Engineer: The surface this binder covers is a largely helical face of an iridovirus sulfhydryl oxidase, with hydrophobic side chains, positive charges and stretches of loop. The binder is a 79-residue miniprotein with two helices.

Target sequence: MSVYSFEPAGFGPRLWFVLHTAAAAAPTVLTPADRAAWLALLRNLHVLIPCKTCRTNYIKKIAHIDVDNWLRTRDDLFDLTVRIHNSVNGALGKPQFCPRAAAKLYGNGTARGVAVRRSR

Starting binder: NEEIEELEEEIESFKQTIEAYKEQLEYLKEPLKKPDISKGLSKSIKLAIRFTKYQIKKAERLLKEAKEEKKEVEEELKQ

Predicted complex (target, then binder):
């Protein structure tokens, strides 16, 4: 009998918490070494995604990432993790997760403010 | 109204977060019921439960705040 379930409901919230929280904790401006490490992580993150459709969609999304445009700042990185989360949600037929809610939940933008401001 | 729509999106996302963590909480409690669970695993699961409860409380606070803000915006629009 398994101690842990590798099902989306049993694993997903922890995966997303770690991903989003780590992104929110990244340096405000990523060095080339930071960018390389995050790219390697994101290109291989699919091994932690238990849904086959979600993995396929993830691999396609990641294959087209332009590192220089997406991994320059913490805010870019955080936004990318939310877009990846929403790609998986879409594959599961789940509603899109609001970026403003993600920022509040996972701590991005407390010192920055821009990504969490309500549109007027 | 754009402000109302944004707040509704936040509210739905906070609700989704609460539901997901509550499901995860139930997954975490199941192994603790087993009398042969190792001390190390039991301790790790209890820490994960404590953390999951914290995330639920945080999301519930954010949900309450978003609902209160939405109510305030709706009241302003009626005037």
């Amino acid at each position: 009998m398994s101690v842990y379930s590798f099902e989306p409901a049993g694993f997903g919230p922890r995966l997303w918490f770690v991903l989003h929280t780590a992104a929110a904790a990244a340096p405000t401006v990523l060095t080339p070494a930071d960018r390389a490490a995050w790219l390697a992580l994101l290109r291989n993150l699919h091994v932690l995604i238990p849904c086959k459709t979600c993995r396929t969609n993830y691999i396609k999304k990641i294959a087209h990432i332009d590192v220089d445009n997406w991994l320059r700042t913490r805010d870019d990185l955080f936004d990318l993790t939310v877009r990846i989360h929403n790609s998986v949600n879409g594959a599961l037929g789940k509603p899109q997760f609001c970026p403003r809610a993600a920022a509040k939940l996972y701590g991005n933008g407390t010192a920055r403010g821009v990504a969490v401001r309500r549109s007027r | 109204n754009e402000e109302i729509e944004e707040l509704e999106e936040e509210i739905e996302s906070f609700k989704q977060t609460i539901e997901a963590y509550k499901e995860q909480l139930e997954y975490l409690k199941e192994p603790l019921k087993k009398p042969d669970i190792s001390k190390g695993l039991s301790k790790s699961i209890k820490l994960a439960i404590r953390f999951t409860k914290y995330q639920i409380k945080k999301a519930e606070r954010l949900l309450k705040e978003a609902k209160e803000e939405k109510k305030e915006v709706e009241e302003e629009l009626k005037q």

How do they fit together?

Analyst: The binder's first helix runs from the target's Arg100 and Lys104, past Phe97 and Leu105, to Pro13 and Arg14. Its second helix meets the target's Tyr4, Phe17, Lys104 and Leu105. All structures and binding effects here come from computation, not measurement.

Engineer: The first candidate has tyrosine in place of Ala20 and leucine in place of Gln24, both on the binder's first helix. What happens?

Analyst: It is predicted to bind worse than the starting design, which remains the current lead. Tyr20 rests on the target's Pro13, which alanine only grazed. Leu24 still meets the target's Arg14, but cannot make glutamine's hydrogen bond to the Gly10 backbone.

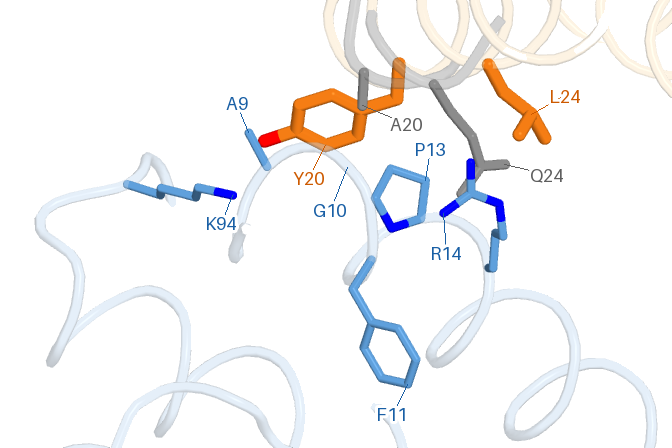
Tyrosine in place of Ala20 and leucine in place of Gln24 near the target's Gly10, Pro13 and Arg14, with old side chains gray, new ones orange and target residues blue. Dashes in these pictures mark polar contacts in a single prediction; the discussion ignores those that don't recur across predictions.

Engineer: What about aspartate in place of Glu10, with lysine in place of Pro31?

Analyst: Predicted binding is far weaker, and the binder has no reliable placement. Glu10 formed salt bridges with the target's Arg100 and Lys104, while Pro31 touched its Val3. Aspartate keeps the charge but may be too short, though either mutation could be responsible.

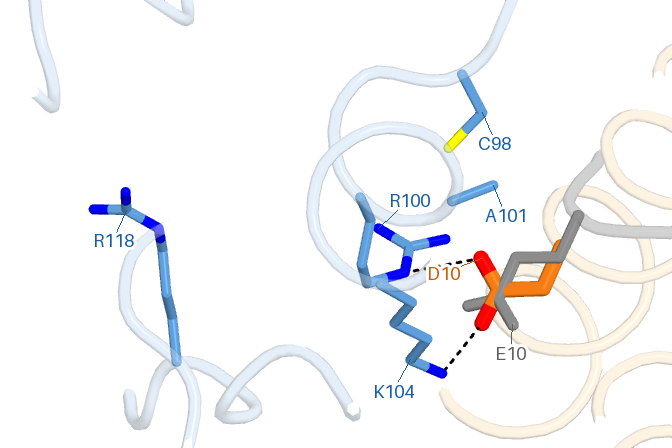
Aspartate in place of Glu10, near the target's Arg100 and Lys104.

Engineer: And tryptophan in place of Thr17, with tyrosine in place of Ile45 on the second helix?

Analyst: That scores far below the current lead. Threonine touched the target's Leu105; tryptophan also reaches His85, Phe97 and Tyr106. Tyr45 meets the target's Tyr4, as isoleucine did. The binder's Phe14 loses Leu105, so the added bulk may disturb the fit.

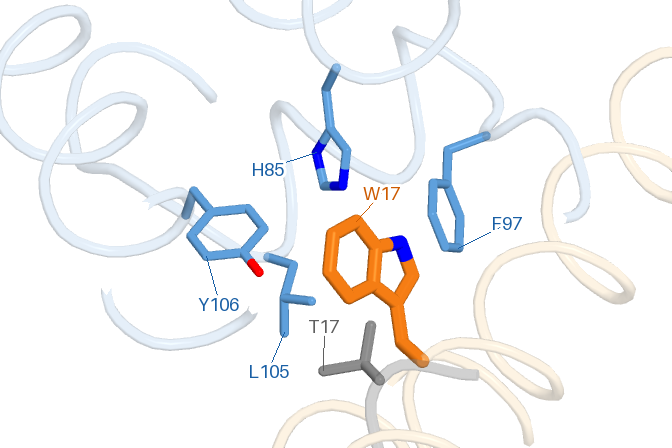
Tryptophan in place of Thr17, among the target's His85, Phe97, Leu105 and Tyr106.

Engineer: Suppose we put valine in place of Tyr27 and aspartate in place of Thr52.

Analyst: The modelled interaction gets stronger, and this becomes the current lead. Valine gives up most of tyrosine's contact with the target's Ser5, Ala9 and Gly10. Asp52 forms a salt bridge with the target's Arg14, where threonine had no steady partner. The binder's Gln24 and Ala48 backbone also gain hydrogen bonds to that arginine. Satisfying it plausibly helps, although the mutations are not separated.

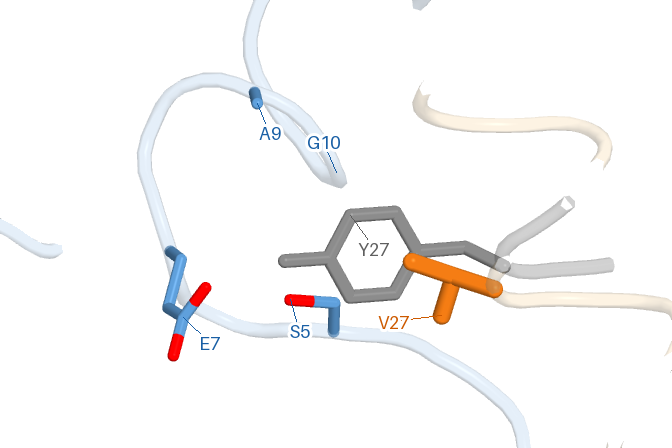
Valine in place of Tyr27, near the target's Ser5, Ala9 and Gly10.

Engineer: How does tryptophan in place of both Glu10 and Leu62 fare?

Analyst: It is predicted to bind much worse, with no trustworthy arrangement of the complex. Glu10 paired with the target's Arg100 and Lys104, and Leu62 lay against its Lys104 and Leu105. Lost charge or crowding could explain it.

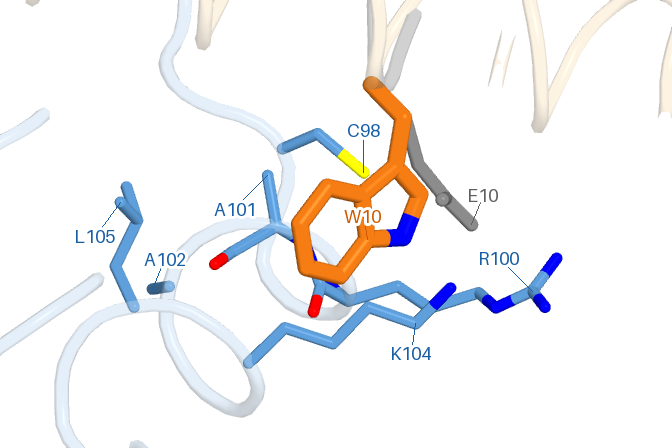
Tryptophan in place of Glu10, overlaid on the earlier design's pose near the target's Arg100 and Lys104.

Engineer: What of histidine in place of Tyr21 and alanine in place of Gln24?

Analyst: The predicted effect is positive, so both mutations join the current lead. His21 stays against the target's Pro13 but loses tyrosine's hydrogen bond to its backbone. Ala24 gives up hydrogen bonds to the target's Gly10 and Arg14 and only skims the surface. These contacts don't explain the gain; perhaps smaller side chains fit more comfortably.

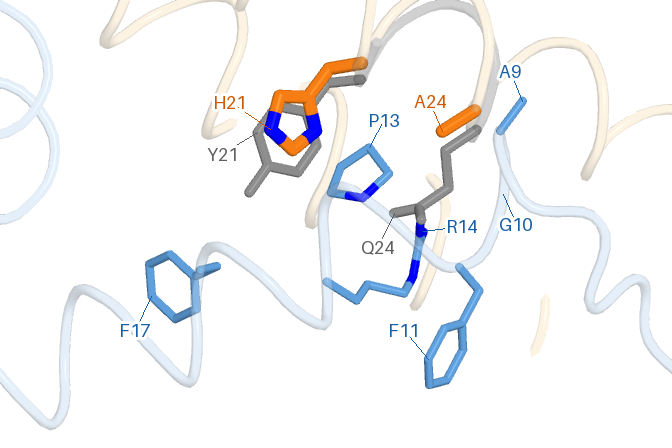
Histidine in place of Tyr21 and alanine in place of Gln24, near the target's Gly10, Pro13 and Arg14.

Engineer: Now tyrosine in place of Phe14, with alanine in place of Pro31?

Analyst: This scores below the current lead. Phe14 lay against the target's Ala101, Lys104 and Leu105, and tyrosine loses Lys104. The binder's Glu6 and Glu9 also lose hold of the target's Arg100. Neither residue at position 31 makes steady contact, which casts suspicion on the added hydroxyl, though proline's removal could alter the helix.

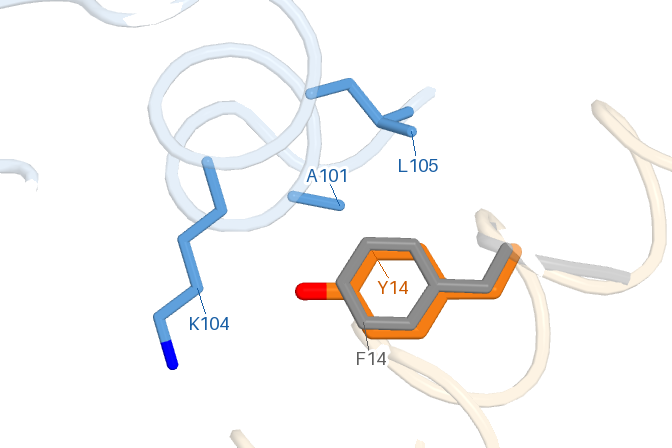
Tyrosine in place of Phe14, beside the target's Ala101, Lys104 and Leu105.

Engineer: What if tryptophan in place of Glu10 comes with threonine in place of Ala24?

Analyst: Predicted binding is much weaker. Trp10 lies against the target's Arg100 and Lys104 but cannot form glutamate's salt bridges. Thr24 adds a hydrogen bond to the target's Ala9 backbone, and the binder's Glu6 takes over from Glu9 in pairing with Arg100. Those gains apparently fail to compensate.

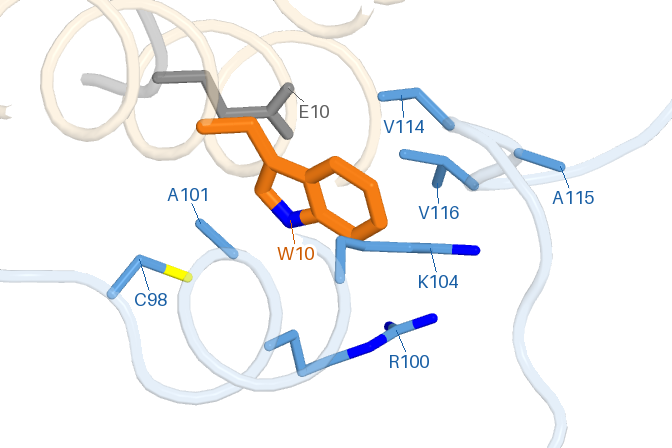
Tryptophan in place of Glu10, near the target's Arg100, Ala101 and Lys104.

Engineer: Take valine in place of Glu9 and isoleucine in place of Ala24.

Analyst: The predicted effect is strongly negative. Val9 keeps contact with the target's Cys98 but loses the salt bridge to Arg100. Ile24 presses on the target's Gly10 and Pro13, which alanine only brushed, and the binder's Glu23 loses the target's Ala9. The branched side chain may prop the helix away.

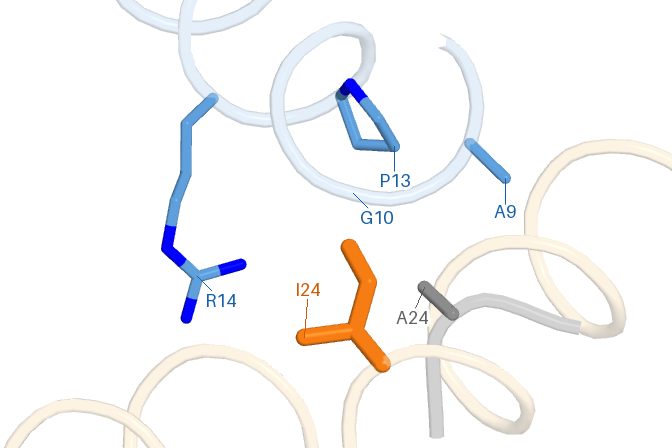
Isoleucine in place of Ala24, near the target's Ala9, Gly10, Pro13 and Arg14.

Engineer: How about isoleucine in place of Glu6 and alanine in place of Leu77?

Analyst: Predicted binding is about the same, and the current lead stays. Ile6 still lies against the target's Arg100, without the earlier backbone hydrogen bond, and the binder's Glu9 loses its salt bridge there. Both bonds appear dispensable. Position 77 makes no steady target contact either way.

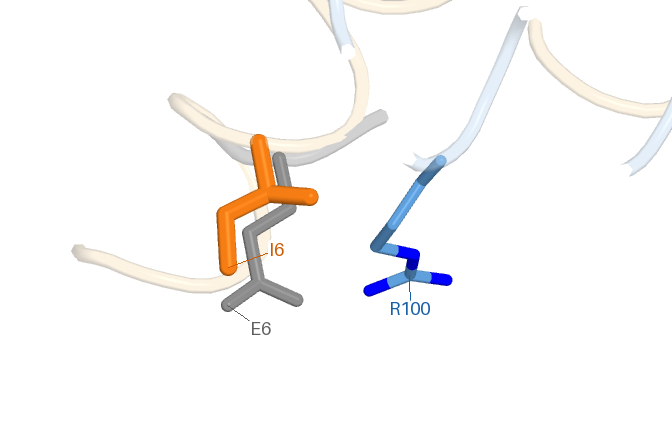
Isoleucine in place of Glu6, beside the target's Arg100.

Engineer: And methionine in place of Ser13, with glutamine in place of Asp52?

Analyst: The modelled interaction gets much weaker, and the binder's position becomes uncertain. Ser13 sat against the target's Phe97 and hydrogen-bonded to the Cys98 backbone. Methionine lacks that hydroxyl, and neutral glutamine cannot replace aspartate's salt bridge to the target's Arg14. Either loss could matter.

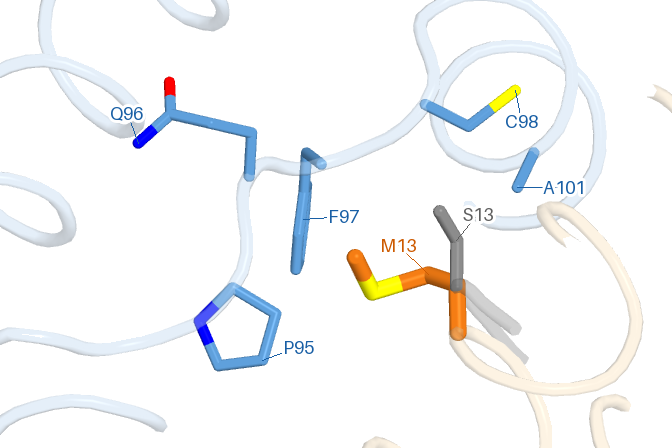
Methionine in place of Ser13, near the target's Phe97 and Cys98.

Engineer: What does glycine in place of Leu28 do, alongside valine in place of Ala48?

Analyst: It scores about level with the current lead, and neither mutation is kept. Glycine drops leucine's faint contact with the target's Tyr4 and Arg14. Val48 only grazes Arg14, without alanine's backbone hydrogen bond. Those contacts seem to contribute little.

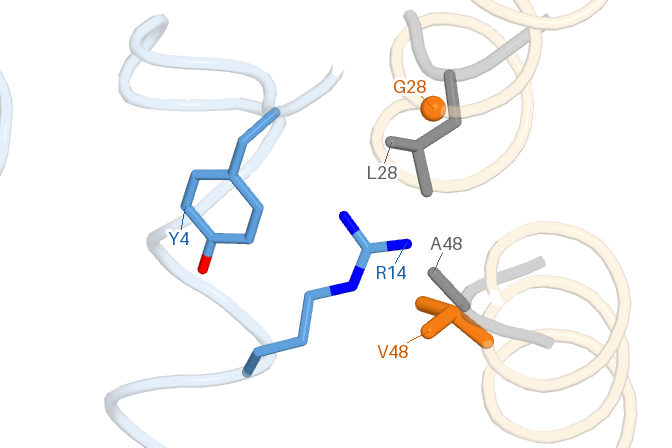
Glycine in place of Leu28 and valine in place of Ala48, near the target's Tyr4 and Arg14.

Engineer: Consider tyrosine in place of Ser13 and leucine in place of Thr17.

Analyst: That is predicted to bind far worse, and no dependable pose emerges. The small original side chains sat against the target's Phe97 and Leu105, respectively. Larger ones may not fit, and serine's bond to the target's Cys98 backbone would probably be lost.

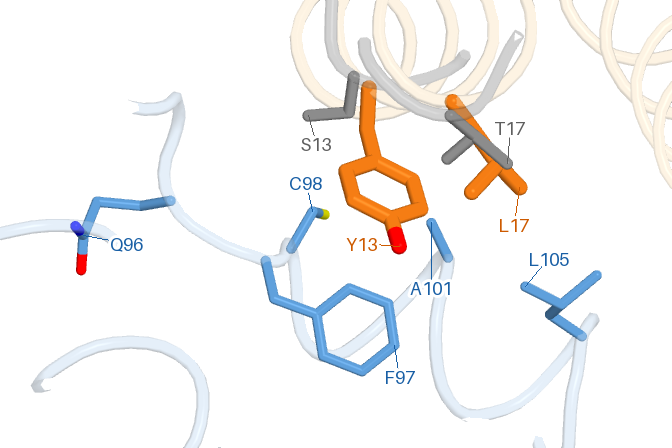
Tyrosine in place of Ser13 and leucine in place of Thr17, near the target's Phe97, Cys98 and Leu105.

Engineer: What if isoleucine in place of Glu6 is paired with glutamate in place of Ala20?

Analyst: This scores above the current lead and replaces it. Where alanine grazed the target's Pro13, Glu20 forms a salt bridge with its Lys94. Ile6 again keeps contact with the target's Arg100 without the backbone bond, and the binder's Glu3 pairs with that arginine instead of Glu9. Since the earlier Ile6 candidate made little difference, Glu20 is the likelier contributor.

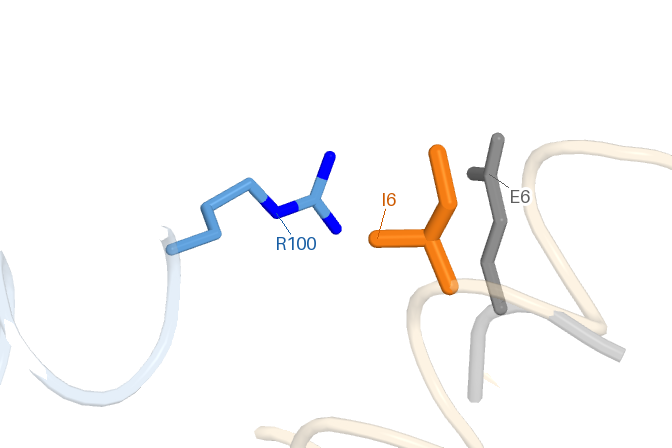
Isoleucine in place of Glu6, next to the target's Arg100.

Engineer: Then tyrosine in place of Phe14, with valine in place of Thr17?

Analyst: Predicted binding is weaker. Val17 keeps the target's Leu105 and adds Phe97, but Tyr14 again loses Lys104. The binder's Glu3 and Ile6 lose the target's Arg100, though Glu69 picks it up. The repeated pattern suggests phenylalanine suits this patch better.

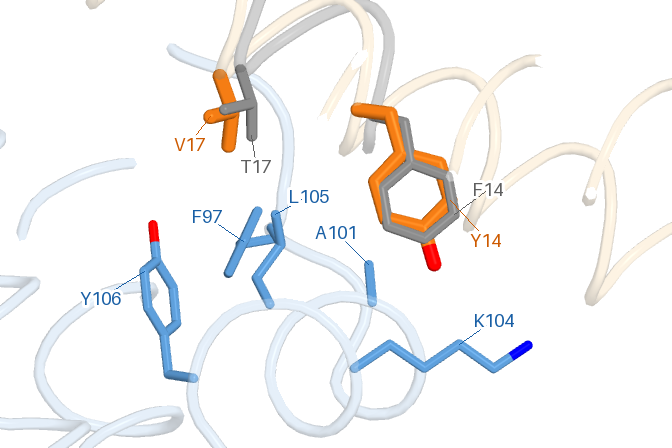
Tyrosine in place of Phe14 and valine in place of Thr17, near the target's Phe97, Lys104 and Leu105.

Engineer: How do valine in place of Ile6 and leucine in place of Glu10 compare?

Analyst: The predicted effect is negative. Val6 keeps the target's Arg100 and adds Val116. Leu10 preserves contact with the target's Arg100 and Ala101 but forfeits the salt bridges to Arg100 and Lys104, and the binder's Glu3 loses its bridge too. Hydrophobic contact seems a poor substitute for charge here.

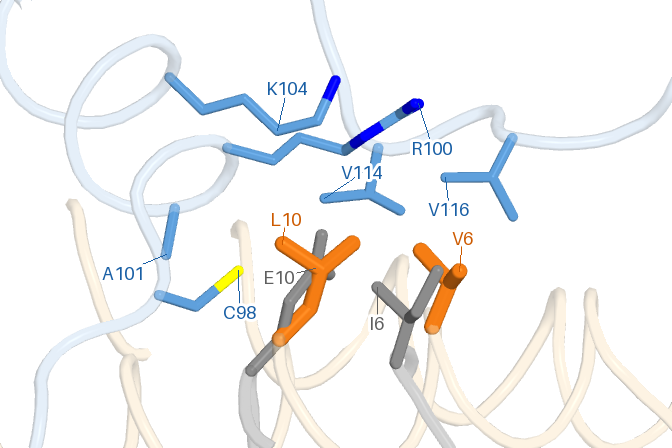
Valine in place of Ile6 and leucine in place of Glu10, near the target's Arg100, Lys104 and Val116.

Engineer: And valine in place of Ser13, with tryptophan in place of Ile45?

Analyst: It scores far below the current lead. Val13 touches the target's Phe97 and Ala101 but loses the hydrogen bond to Cys98, possibly leaving that backbone group unsatisfied. Trp45 reaches the target's Ser5, where isoleucine had no steady contact, and its bulk may share the blame.

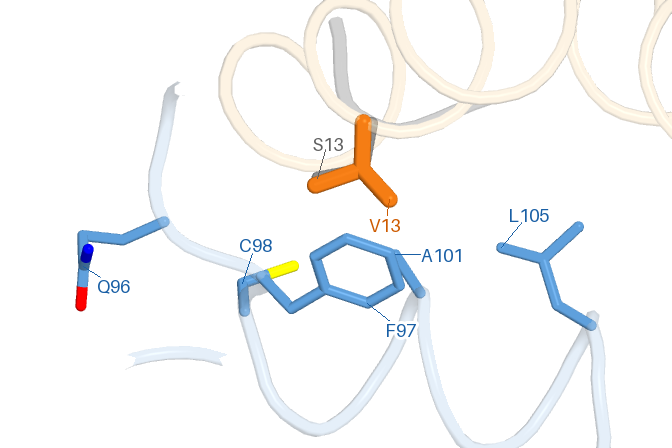
Valine in place of Ser13, near the target's Phe97, Cys98 and Ala101.

Engineer: Which design comes out best overall?

Analyst: The one carrying Ile6, Glu20, His21, Ala24, Val27 and Asp52. It is predicted to bind far better than the start, with a confidently modelled interface.

Final binder: NEEIEILEEEIESFKQTIEEHKEALEVLKEPLKKPDISKGLSKSIKLAIRFDKYQIKKAERLLKEAKEEKKEVEEELKQ

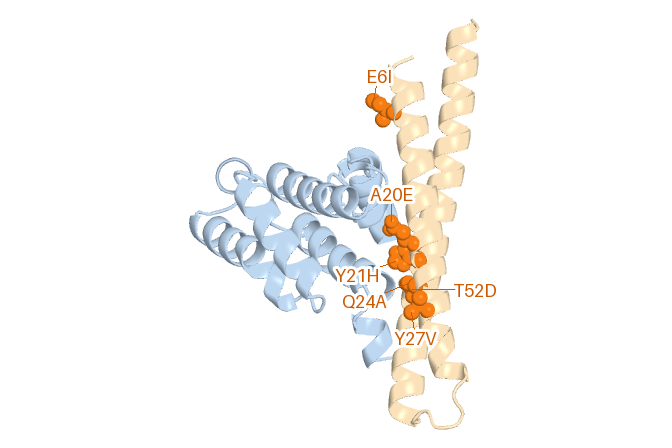
The final complex, with the target pale blue, the binder pale orange and side chains that differ from the start as orange spheres.

Engineer: So what does this target want from a binder?

Analyst: The predictions favor acidic side chains facing its positive charges: Glu10 for the target's Arg100 and Lys104, Glu20 for Lys94, and Asp52 for Arg14. They favor a small hydrogen-bonding serine at binder position 13, against the target's Cys98 backbone, and phenylalanine at 14 and threonine at 17, against its Leu105. The binder's Phe51 and Gln55 cover the target's Phe17, and Lys58 and Leu62 meet its Leu105, though their importance is little tested. Binder position 6 accepts a hydrophobic side chain, and 24 seems best kept small.

Because the mutations come in pairs, individual effects remain inferences. Still, the predictions argue against shortening or neutralizing the binder's Glu10, adding a hydroxyl to Phe14, or adding bulk at positions 13, 17, 24 and 45, even when that bulk creates new contacts.